Designing a minibinder against an actinomycete flavoprotein

The site on this flavoprotein from Actinomycetes posed a problem of fit. Its helices and loops offered mostly small or nonpolar side chains, some accessible backbone and little charge, so a binder had to cover greasy surface without leaving buried polar groups short of hydrogen-bond partners.

Target sequence: MPVLYLIACGAPPAAELLSHPEAVPGLQADGWTVCVLCSPNGERFLDTAAVSIATGYPVRVEQRLPGEPDVLPSPDAILVAPATFNTLNKWALGISDTLVLGILNENLGAGLPIAATIWAKDELQKHPAFDAHAQLLFESGVRFIQPDEDVQQFPWRQLRLAMAELLPG

Starting minibinder, 84 residues: SEEEFLERLKFIIKNILKYLERNGKLNESIKKALISRLEMAKEHFPDYKEIIEELIEFVKDESTDYEKRRKKLIDILEAVEEEQ

Modelled complex:
């Protein structure tokens, strides 16, 4: 079965990974093997024990120590949901100081599908870096799926549908 | 593979044991996601249908008797280990 890395950063939609029917439950029902990873700030939004039970894989946060085996299968696609303003900026600058940033930077432009939803306060969306960095990542092959301007809900259904396009059949 | 699937089942069961010890019950989000995953597993691994169904029924069970639930999970874990 194809492997999806679901990367959750430190914003409120991360708390919905299990509870939203279109998040982990929907992705698994579509045929994904879902492996959840999170930024250090994203970990605070998760019940990582609960997520591990639901996916069958440990939630990864920290970079492996030298000599540690990789406990996750290799990904066939990556979904960043949610990506924060902090993650957007570090990623666009090539900063790799966390596990998830390292994975994102290593896979950018390598032909692996990467989709992301940026979830940031209105004030941060107006910062000049927001559009500049989103454009840079878009030009590098990242697919951005953003909520409509008038919608205050994280677009889990649209994300699920976008990821399903990558599945065979 | 079947070996990877059995390793995933053992991981899940062991983590349910720890979770129940700490929290007393599984929440609805865990139940929905796990049941969905296990129902799909029955289609891909029909030789393990009975073990998978036992685990699904465990997840659906609303009993609060921790000691009986713990014993049931250990029995399921032992059954998975015997398939290897």
């Amino acid at each position: 079965m194809p492997v999806l890395y679901l990367i959750a950063c430190g914003a409120p939609p991360a708390a919905e990974l299990l509870s939203h029917p279109e998040a982990v439950p929907g992705l698994q029902a579509d045929g994904w093997t879902v492996c959840v990873l999170c930024s250090p700030n994203g970990e605070r939004f998760l019940d990582t024990a609960a997520v591990s039970i639901a996916t069958g894989y440990p939630v990864r946060v920290e970079q492996r120590l030298p000599g540690e085996p990789d406990v996750l299968p290799s990904p066939d696609a990556i979904l960043v949901a949610p990506a924060t303003f902090n993650t957007l900026n570090k990623w666009a600058l090539g900063i790799s100081d966390t596990l998830v940033l390292g994975i994102l930077n290593e896979n950018l432009g390598a032909g692996l599908p990467i989709a992301a939803t940026i979830w940031a306060k209105d004030e941060l969306q107006k910062h000049p870096a927001f559009d500049a960095h989103a454009q840079l990542l878009f030009e590098s092959g990242v697919r951005f799926i953003q909520p409509d301007e008038d919608v205050q809900q994280f677009p889990w259904r649209q994300l699920r549908l976008a990821m399903a396009e990558l599945l065979p059949g | 593979s079947e070996e990877e699937f059995l390793e995933r089942l053992k991981f899940i069961i062991k983590n349910i044991l720890k979770y129940l010890e700490r929290n007393g019950k599984l929440n609805e989000s865990i139940k929905k996601a796990l049941i969905s995953r296990l129902e799909m597993a029955k289609e891909h691994f029909p030789d393990y249908k009975e073990i998978i169904e036992e685990l699904i029924e465990f997840v659906k069970d609303e009993s609060t008797d921790y000691e009986k639930r713990r014993k049931k999970l250990i029995d399921i874990l032992e059954a998975v280990e015997e398939e290897q």

All structures and binding outcomes here were computed, and none is an experimental observation. The binder met the target through its first two helices. Each candidate was made from, and compared with, the reference, meaning the best design up to that point.

1. The mutation F11->A, in binder helix 1, ranked far worse than the starting design. The phenyl ring had rested against target S52, G56, Y57 and P58, where a helix runs into a loop. With alanine, no reliable binding arrangement emerged, probably because a methyl group could not cover that broad patch. The starting design remained the reference.

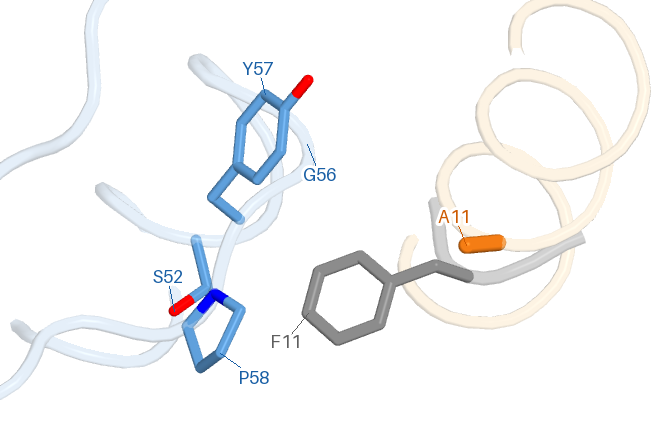
Binder F11->A beside target S52, G56, Y57 and P58, with the old side chain gray, the new one orange and target residues blue. Throughout, dashed lines are the polar contacts of just the one model drawn; only those that persist from model to model count as bonds in the text.

2. Combining R8->Y in helix 1 with R37->T in helix 2 gave a binder predicted to bind far worse. R8 had hydrogen-bonded to the backbone of target G56 and lain against Y57, while R37 had bonded to the backbone of target T55 and touched Q28 and T55. Arginine suits such work, having a long stem tipped with hydrogen-bond donors. The candidate could not be placed with confidence, and neither mutation could be blamed alone.

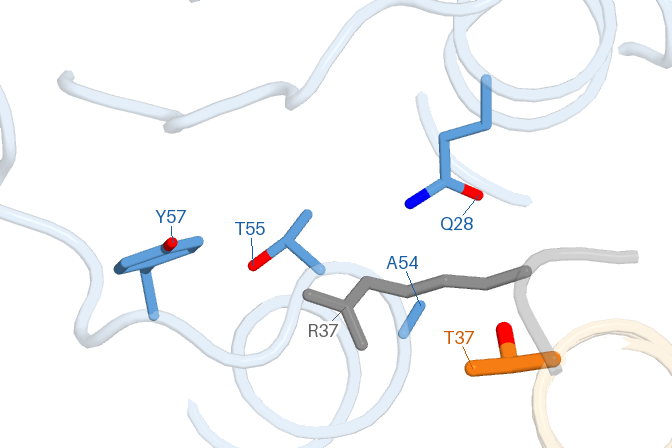
Binder R37->T near target Q28, A54, T55 and Y57.

3. With I16->F and Y19->W in helix 1, the binder ranked far worse. Both original residues had touched target I53, and the tyrosine had also covered target A49 and A50 and hydrogen-bonded to D47. Two larger side chains may have crowded this patch, and tryptophan lacks the hydroxyl, but the modelled complex was too uncertain to separate these explanations.

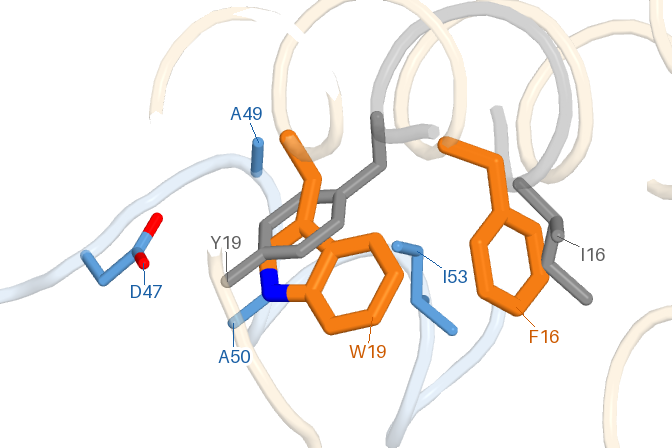
Binder Y19->W and I16->F with target D47, A49, A50 and I53.

4. Binder Y19->E, on its own, was predicted to bind far worse. Glutamate still reached target I53 but lost the contacts with A49 and A50 and the hydrogen bond to D47. Binder S29 also parted from target S19. The likely trouble was the loss of a ring that covered nonpolar surface, compounded by placing a carboxylate near the target's aspartate.

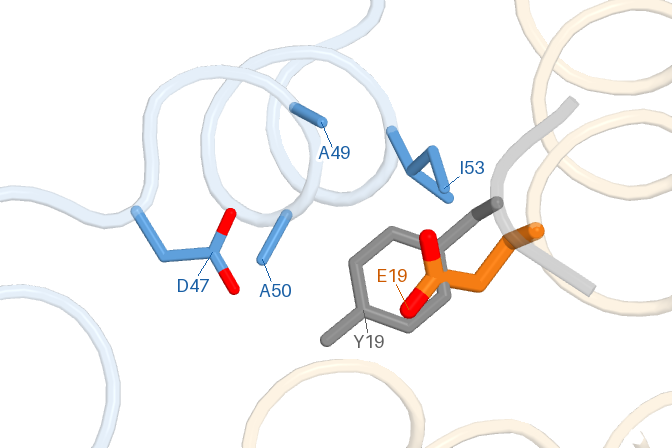
Binder Y19->E facing target D47, A49, A50 and I53.

5. The candidate carrying R8->P and N15->Q, both in helix 1, ranked far worse. Proline touched target G56 and Y57 but could not donate arginine's hydrogen bond, and glutamine kept asparagine's contact with target I53. Binder I12 gained a contact with target I53, while binder Y19 lost its bond to target D47. Proline may also have distorted the helix, although its effect was not isolated.

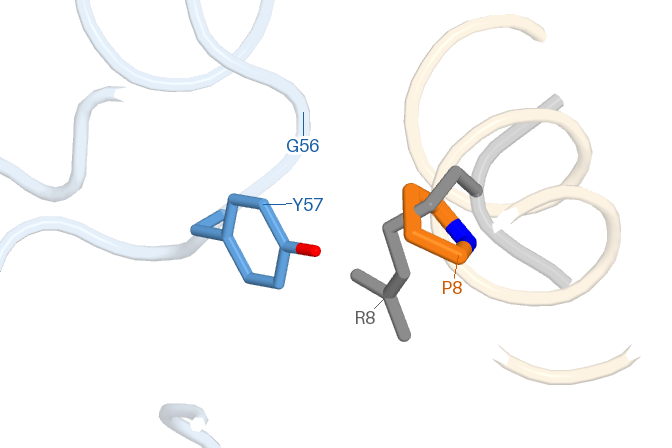
Binder R8->P beside target G56 and Y57.

6. In binder helix 2, I30->M was predicted to bind better. Methionine lay against target A50 and I53, just as isoleucine had, and a new contact appeared a turn along the helix, between binder L34 and target A54. The flexible, unbranched side chain plausibly let the helix settle more snugly on this nonpolar patch. This candidate became the reference, carrying M30 forward.

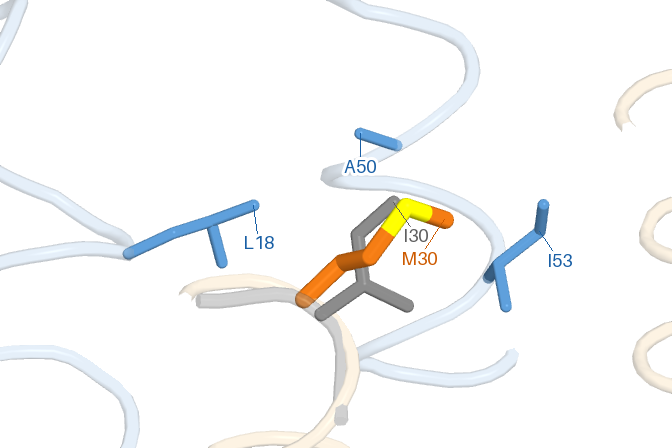
Binder I30->M among target L18, A50 and I53.

7. Y48->L, in a binder loop, ranked about the same as the new reference. Neither side chain made a persistent contact with the target, which probably explained the indifference. The mutation was not kept.

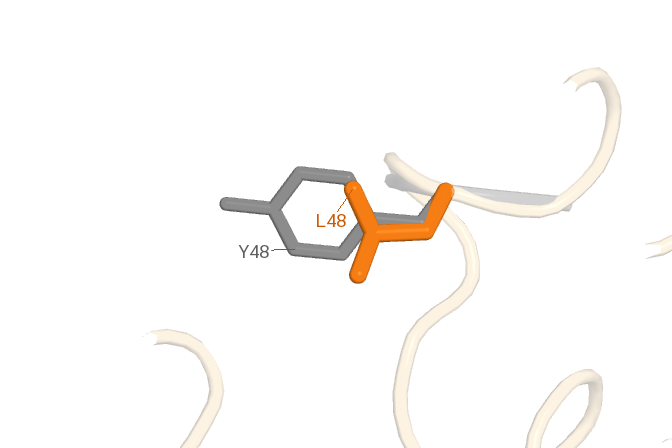
Binder Y48->L, with no target residue near enough to be drawn.

8. Pairing F11->M in helix 1 with R37->E in helix 2 left the binder ranking far worse, and no dependable complex was found. Methionine, though hydrophobic, lacks the flat face that phenylalanine had laid on target S52 and G56 to P58. Glutamate could not donate the hydrogen bond that arginine had made to the backbone of target T55. Either loss, or both, could have been responsible.

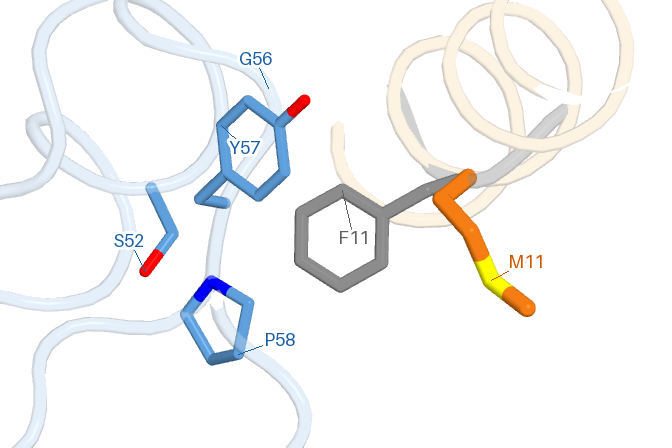
Binder F11->M, laid onto the earlier design's pose, with target S52, G56, Y57 and P58.

9. The neighbouring helix 1 mutations F11->Y and I12->P gave a candidate predicted to bind far worse. Both original residues had met target G56, whose lack of a side chain allows a close approach. Tyrosine kept the ring but added a hydroxyl to accommodate, and proline may have disrupted the helix. Because the binder's placement was uncertain, this did not settle whether tyrosine alone would be tolerated.

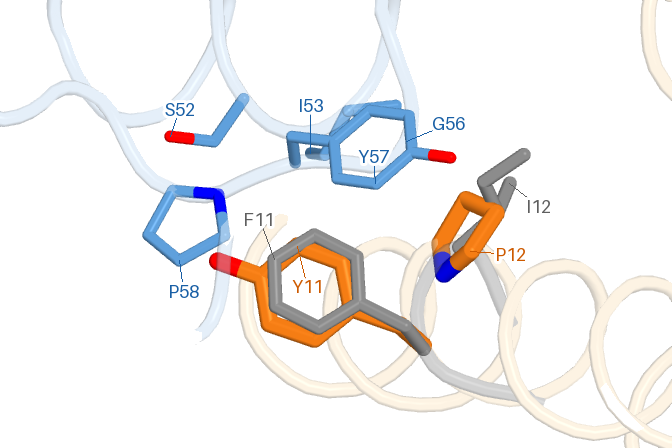
Binder F11->Y and I12->P near target S52, I53, G56, Y57 and P58.

10. Binder I16->V in helix 1, together with S29->E in helix 2, ranked worse. Valine kept the contact with target I53, and glutamate kept those with target L18 and S19, but binder L34 no longer reached target A54. A smaller hydrophobic side chain, or a charge beside the target's leucine, may have loosened the fit.

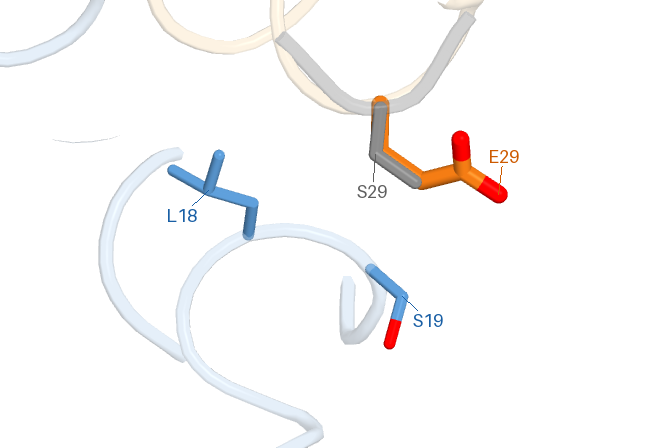
Binder S29->E next to target L18 and S19.

11. With S29->A and S36->R in helix 2, the binder was predicted to bind worse. Alanine preserved the contacts with target L18 and S19. In the reference, binder S36 had hydrogen-bonded to the backbone of target P25; arginine merely leaned on that proline and brought its positive charge close to target R160. Binder A33 lost its contact with target P25 and its backbone hydrogen bond to Q28, and binder L34 left target A54. A new hydrogen bond from binder N27 to target D47 and a contact from binder M40 to target Q28 apparently did not compensate. Bulk and repulsion were plausible causes, though the alanine could have contributed.

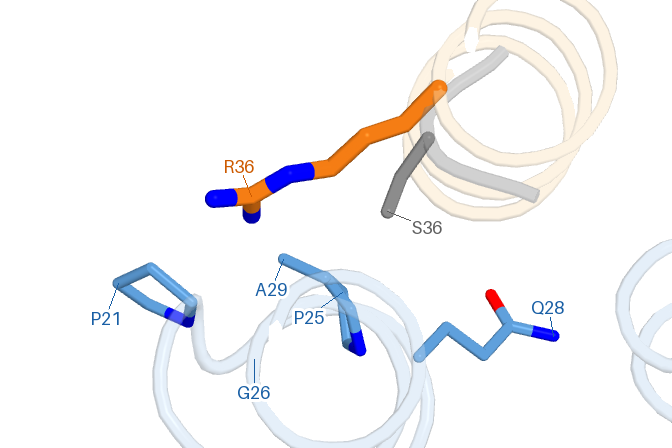
Binder S36->R with target P21, P25, G26, Q28 and A29.

12. S36->V and M40->V, a turn apart in binder helix 2, ranked better. V36 gave up serine's hydrogen bond to the backbone of target P25 and settled against Q28 and A29. V40 kept methionine's contact with target A29 but not the one with G31. Compact nonpolar side chains around the target's alanine seemed worth more than the lost interactions, though the credit belonged to the pair. Both valines joined M30 in the new reference.

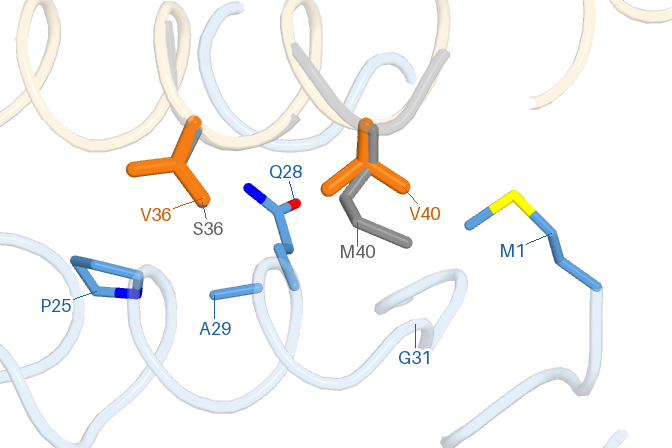
Binder S36->V and M40->V with target M1, P25, Q28, A29 and G31.

13. The candidate with M30->L and R37->N in helix 2 was predicted to bind about as well as the reference. Leucine retained target A50 and I53 and added A54. Asparagine no longer packed against target T55, but still touched Q28 and hydrogen-bonded to the backbone of both A54 and T55, suggesting that an amide could stand in for arginine here. Binder V40 gained a contact with target M1, while binder E4 lost a hydrogen bond to target Y57. Gains and losses may have cancelled, and neither mutation was kept.

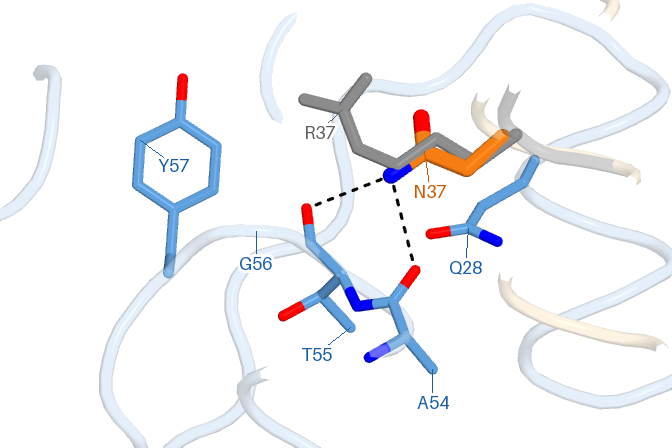
Binder R37->N among target Q28, A54, T55, G56 and Y57.

14. R8->L alone, in binder helix 1, ranked far worse. Leucine touched target G56 and Y57, but arginine's hydrogen bond to the G56 backbone disappeared, as did the bond from binder E4 to target Y57. Since leucine sits comfortably in helices, this pointed to the missing polar interactions as the cause, in keeping with the earlier candidates that had tyrosine or proline here.

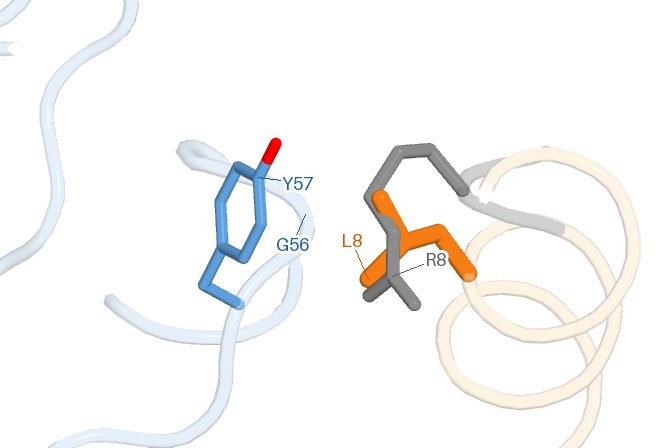
Binder R8->L against target G56 and Y57.

15. I12->L in helix 1 and A33->E in helix 2 produced a binder predicted to bind far worse. Isoleucine had touched target G56, and alanine had sat against target P25, close enough for its backbone to hydrogen-bond to Q28. A long, charged side chain may not have fitted there, and leucine's different branching may also have mattered. No trustworthy arrangement emerged to decide between them.

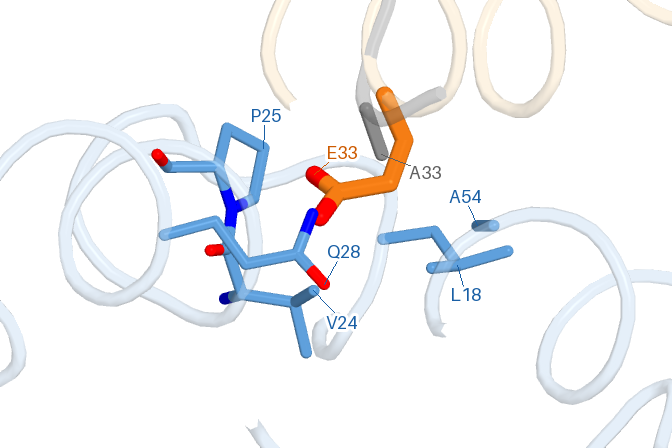
Binder A33->E, laid onto the earlier design's pose, with target L18, V24, P25, Q28 and A54.

The best design overall was candidate 12, carrying I30->M, S36->V and M40->V. It ranked far better than the starting design, and its interface was predicted with confidence.

Final sequence: SEEEFLERLKFIIKNILKYLERNGKLNESMKKALIVRLEVAKEHFPDYKEIIEELIEFVKDESTDYEKRRKKLIDILEAVEEEQ

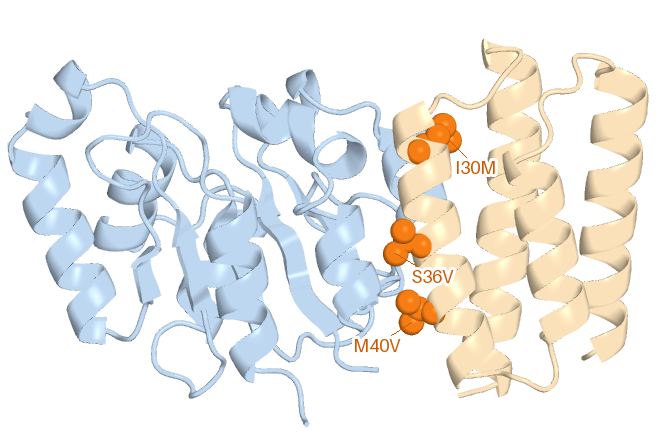
The whole final complex, with the target pale blue, the binder pale orange and the side chains that differ from the start as orange spheres.

On binder helix 1, the predictions favored arginine at position 8 to bond to the backbone of target G56, phenylalanine at 11 to cover the same loop, and tyrosine at 19 to reach target D47 while lying on A49, A50 and I53. Single mutations supported all three, whereas the isoleucines at binder positions 12 and 16 were tested only alongside other changes.

On binder helix 2, they favored methionine at 30 against target A50 and I53, small residues at 29 and 33, compact nonpolar ones at 36 and 40, and a donor to the target backbone at 37. Leucine at 30 with asparagine at 37 served about equally well. Apart from the methionine, these preferences rested on paired mutations. The predictions argued against proline in helix 1, extra aromatic bulk around target I53, acidic replacements on the contact face, and a bulky positive residue near target R160.